Target, an antibiotic biosynthesis monooxygenase from Maritimibacter (possibly one domain of the protein): MYKFIITIDCVPGGREKILARAPVAQAATRAEAGCLQYDFFACTDKPERLVFVETWQDRAAHDFHMEQGHTKDFIAFHEQFHDRLVFETVQPATDQ

Starting binder, a 112-residue nanobody: EVQLVESGGGLVQAGGSLRLSCVASGITLGDNSLAWYRQPPGNERDWVATILLSVGVYADSVKGRFTVSRDNAKNTLYLQMNSLEPEDTATYYCWDSRHRIWGQGTLVTVSS

The site combined a helical surface of the target, running from H62 and M66 through K72, I75, A76 and E79, with a neighboring strand spanning D83 to E88. Residues are numbered sequentially along each chain, so nanobody positions do not follow an antibody numbering scheme. All structures and binding effects described here were predicted by computation, and none was measured experimentally.

In the starting model, the binder's CDR2 residues L52, L53, V55 and V57 covered target M66, F87, K72, I75 and A76. Binder Y37 and T50 hydrogen-bonded to target E79, with framework W47 alongside. Binder S33 rested on target L85, while in CDR3, S97 and R98 paired with the L85 backbone and R100 formed a salt bridge to target D83. Each round mutated the parent sequence, meaning the best design up to that point.

## Round 1: T50H

T50H, in CDR2, scored far below the parent sequence. The threonine had lain against target E79 and hydrogen-bonded to it, whereas the histidine variant could not be placed on the target with confidence. Histidine can also form hydrogen bonds, so the difficulty may have been fitting its rigid ring at a useful angle.

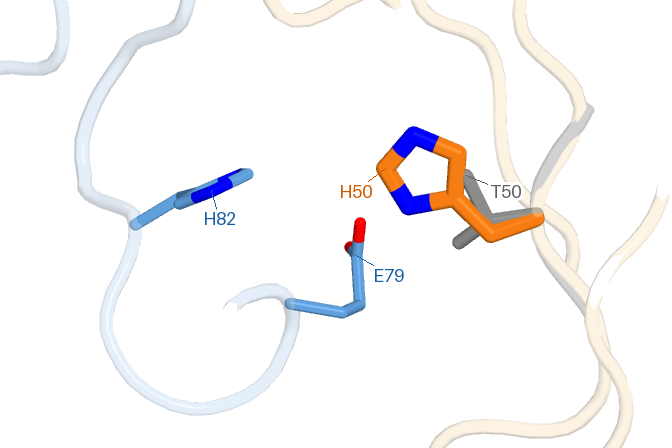
T50H laid onto the parent's pose near target E79 and H82, with the old side chain in gray, the new one in orange and target residues in blue. Each close-up shows one of several predicted models, with close polar atoms joined by dashes; some don't hold up in repeat predictions, and the text doesn't count them.

## Round 2: V57T

Predicted affinity was much lower with V57T. This CDR2 valine had nestled against target K72, I75 and A76, and no reliable pose emerged after the change. Threonine has nearly the same shape but trades a methyl for a hydroxyl, which suggests that this largely nonpolar patch disfavored a polar group.

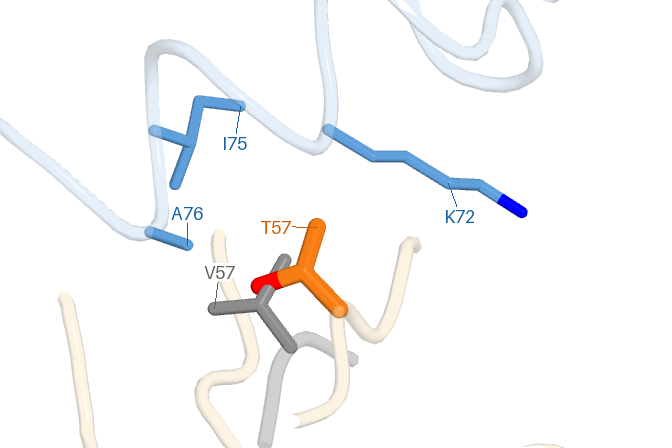
V57T beside target K72, I75 and A76.

## Round 3: T50R

T50R left the score about where it was, and the parent sequence was kept. Arginine still lay against target E79 and replaced the threonine's hydrogen bond with a salt bridge, while binder V55 lost touch with target K72. Size alone therefore did not explain the histidine result. A flexible side chain able to pair with the carboxylate was apparently acceptable, though it brought no net gain.

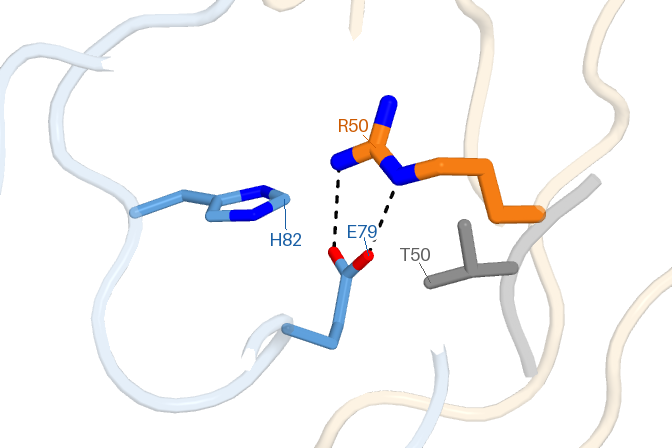
T50R with target E79 and H82.

## Round 4: L53K

With L53K, predicted affinity was essentially unchanged, and the mutation was not retained. The CDR2 leucine had touched target M66 and F87. Lysine kept F87, exchanged M66 for H62, and hydrogen-bonded to target Y2 and H62. Binder N32 also gained hydrogen bonds to the target backbone at L85 and F87. However, the new positive charge sat close to target R59, and that repulsion may have helped cancel the gains.

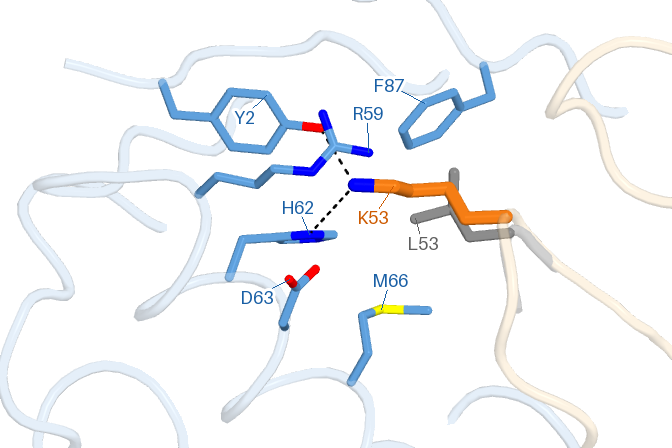
L53K among target Y2, R59, H62, D63, M66 and F87.

## Round 5: L53F

The L53F variant scored below the parent sequence. Where leucine had fitted against target M66 and F87, phenylalanine left the binding pose uncertain. Since both residues are hydrophobic and lysine had been tolerated, the broad, stiff ring was a likelier problem than polarity.

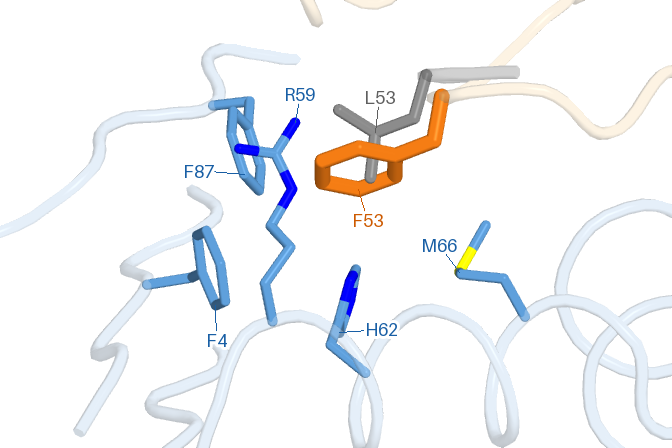
L53F with target F4, R59, H62, M66 and F87.

## Round 6: T50I

T50I gave a far lower predicted affinity. Isoleucine is branched like threonine but lacks the hydroxyl that had bonded to target E79, and the variant had no dependable pose. Taken with the histidine and arginine results, this suggested that position 50 needed both a polar partner for E79 and a shape that could present it.

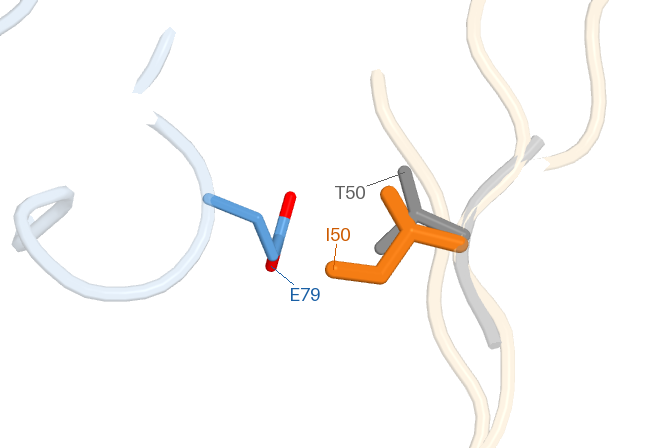
T50I superimposed on the parent's pose next to target E79.

## Round 7: V55Y

Predicted affinity fell with V55Y. The CDR2 valine had contacted target M66 and K72. Tyrosine kept M66 and reached target D63, hydrogen-bonding to it, but gave up K72, and the binder shifted on the target. The added hydrogen bond probably did not repay the cost of accommodating a large ring.

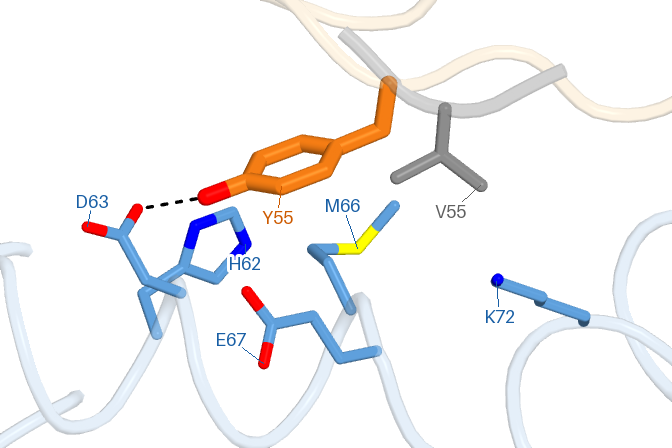
V55Y near target H62, D63, M66, E67 and K72.

## Round 8: S54K

S54K scored above the parent sequence and was carried forward. Neither serine nor lysine at this CDR2 position made a lasting contact with the target. Elsewhere, binder N32 gained a hydrogen bond to the backbone of target F87, but that bond had also appeared with L53K without a net benefit. An indirect effect on the loops was possible, and the contacts did not settle the cause.

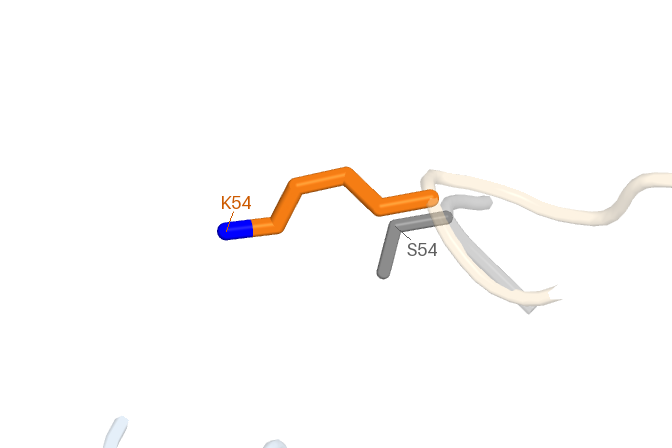
S54K, with no target residue near enough to be drawn.

## Round 9: N32E

N32E, in CDR1, lowered predicted affinity relative to the new parent sequence. Asparagine had hydrogen-bonded to the backbone of target L85 and F87. Glutamate made no persistent contact, although binder D31 came to rest on F87. An amide can both donate and accept hydrogen bonds along a strand edge, whereas a longer carboxylate can only accept them, which may explain the loss.

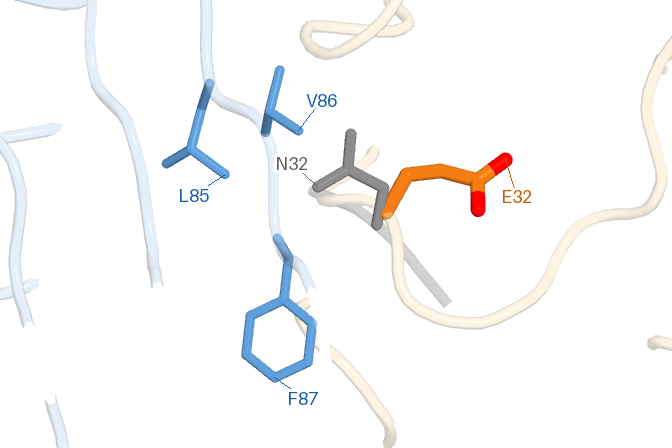
N32E alongside target L85, V86 and F87.

## Round 10: L53I

The score for L53I was far below that of the parent sequence. Leucine had been leaning on target F87, and its isomer yielded no trustworthy pose. Isoleucine branches closer to the backbone, which may have crowded the loop or misdirected the side chain. Across the variants at position 53, the flexible leucine and lysine fared better than the more constrained phenylalanine and isoleucine.

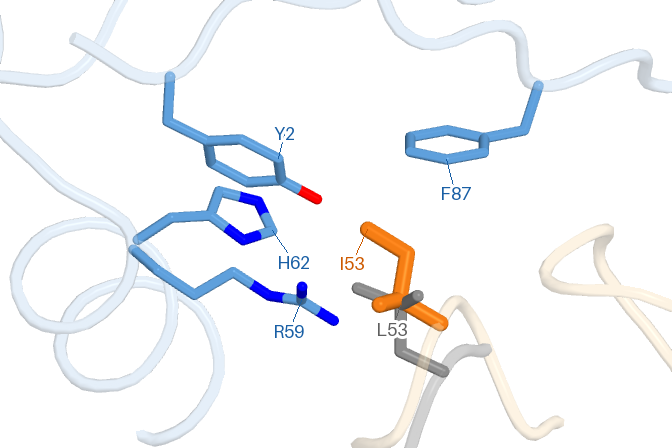
L53I with target Y2, R59, H62 and F87.

## Round 11: N32Y

N32Y brought a steep drop in predicted affinity. The asparagine that had bonded to the backbone of target L85 and F87 was replaced by a bulky ring, and the complex could no longer be modelled with confidence. As with glutamate, the result was consistent with a preference for a short amide beside the strand.

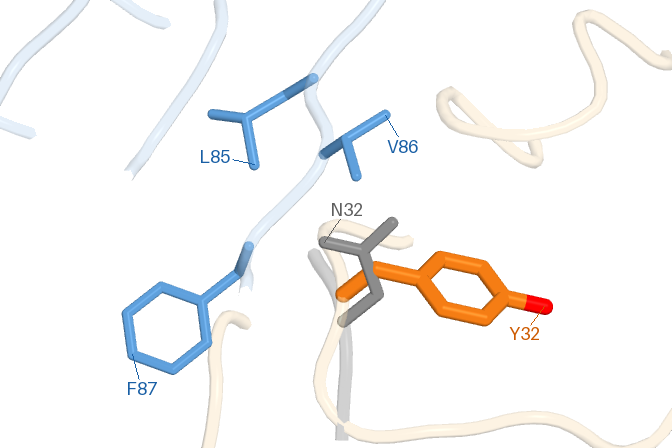
N32Y beside target L85, V86 and F87.

## Round 12: S97K

Predicted affinity was higher with S97K, which joined S54K in the parent sequence. The CDR3 serine had contacted only target L85. Lysine preserved the backbone pairing with L85 and extended to form a salt bridge with target E79. It also lay against target H82 and hydrogen-bonded to that residue and to the backbones of both E79 and H82.

Binder R100 gained a salt bridge to target D9, while binder N32 and R98 lost hydrogen bonds involving target F87 and R84, respectively. The likely advantage was a long side chain delivering positive charge to a cluster of oxygen atoms at the end of the helix.

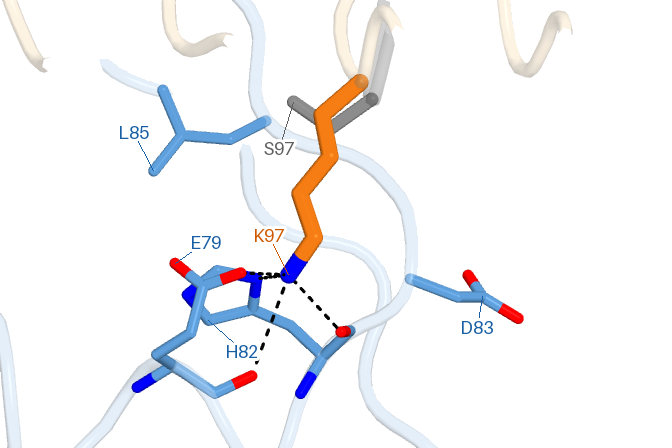
S97K with target E79, H82, D83 and L85.

## Round 13: R100K

R100K scored about level with the parent sequence, so arginine stayed. This CDR3 arginine had formed salt bridges to target D9 and D83 while lying against the like-charged R84. Lysine retained the D83 bridge and the R84 contact, but lost both the D9 bridge and the close approach of positive charges. Those changes may have offset each other, or the D9 bridge may have contributed little.

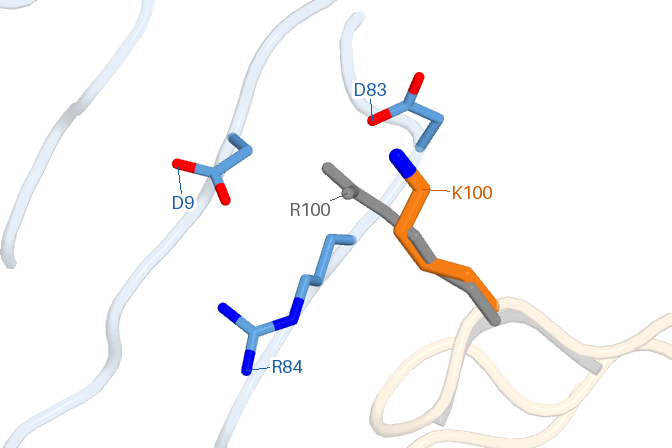
R100K near target D9, D83 and R84.

## Round 14: S33Y

S33Y scored far above the parent sequence and was adopted. The small CDR1 serine had touched only target L85. Tyrosine filled the space bordered by target I75, H78, E79, H82 and L85, and hydrogen-bonded to E79. Around it, binder Y37 settled against target E79 and binder K97 against target D83, while binder T50 kept its hydrogen bond to E79 but lost its close packing. The ring probably occupied an underfilled pocket between helix and strand, with its hydroxyl suited to the acidic rim.

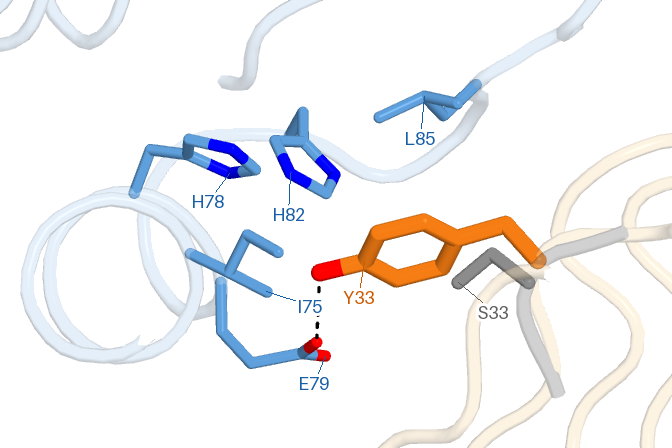
S33Y among target I75, H78, E79, H82 and L85.

## Round 15: L52G

Predicted affinity was far lower for L52G. The CDR2 leucine had spanned target M66 and F87, and without it no convincing pose was found. Glycine removes the hydrophobic side chain and also loosens the backbone, so either effect could have contributed.

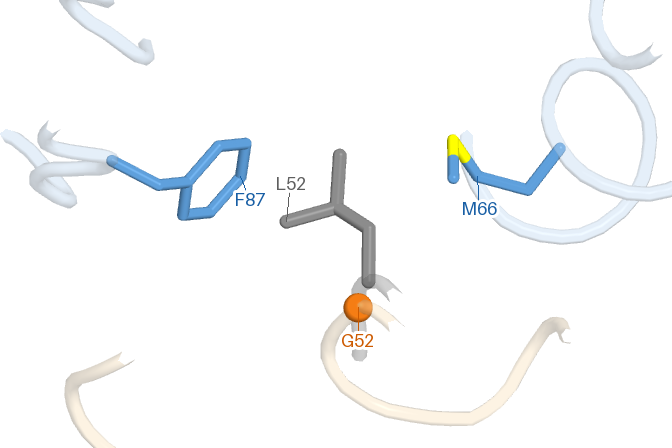
L52G overlaid on the parent's pose with target M66 and F87.

## Round 16: K97A

K97A put the design far below the parent sequence. Lysine had engaged target E79, H82 and D83, whereas the alanine variant had no well-defined placement. Alanine could in principle still pair with the backbone of target L85, so the loss pointed to the side chain. It lacks both lysine's charge and reach and the hydroxyl of the original serine.

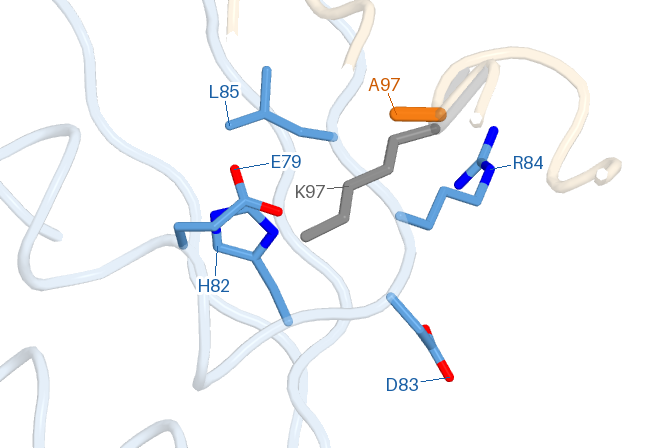
K97A laid onto the parent's pose near target E79, H82, D83, R84 and L85.

## The resulting design

The best design was S33Y/S54K/S97K, which scored far above the starting nanobody and had a confidently predicted interface.

Final sequence: EVQLVESGGGLVQAGGSLRLSCVASGITLGDNYLAWYRQPPGNERDWVATILLKVGVYADSVKGRFTVSRDNAKNTLYLQMNSLEPEDTATYYCWDKRHRIWGQGTLVTVSS

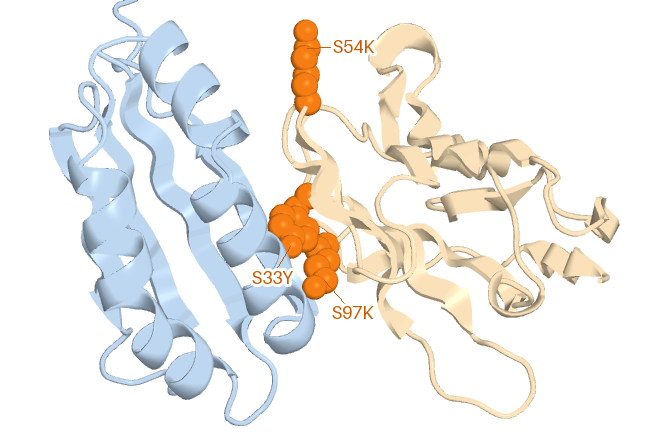
The whole final complex, with the target in pale blue, the binder in pale orange and the side chains that differ from the start as orange spheres.

## What this target wants

The predictions favored a binder that surrounded target E79 with polar partners while filling the space beside it. Tyrosine at binder position 33 supplied both a ring and a hydroxyl, and lysine at 97 reached E79 and H82 while maintaining backbone pairing with L85. Threonine or arginine suited position 50. Framework Y37 and W47 also met E79, although they were never varied.

Over the hydrophobic surface around target M66, I75 and F87, the models favored leucine at binder position 52 and valine at 55 and 57, with leucine or lysine at 53. Along the strand, they preferred asparagine at 32 and accepted either arginine or lysine at 100, facing target D83. Lysine at 54 helped without a clear contact to explain it.

The predictions argued against aromatic rings at binder positions 32, 50, 53 and 55, isoleucine at 50 or 53, an acid at 32, a hydroxyl at 57, and stripping back the side chain at 52 or 97. Added bulk was favored only where the target appeared to offer both room and matching chemistry.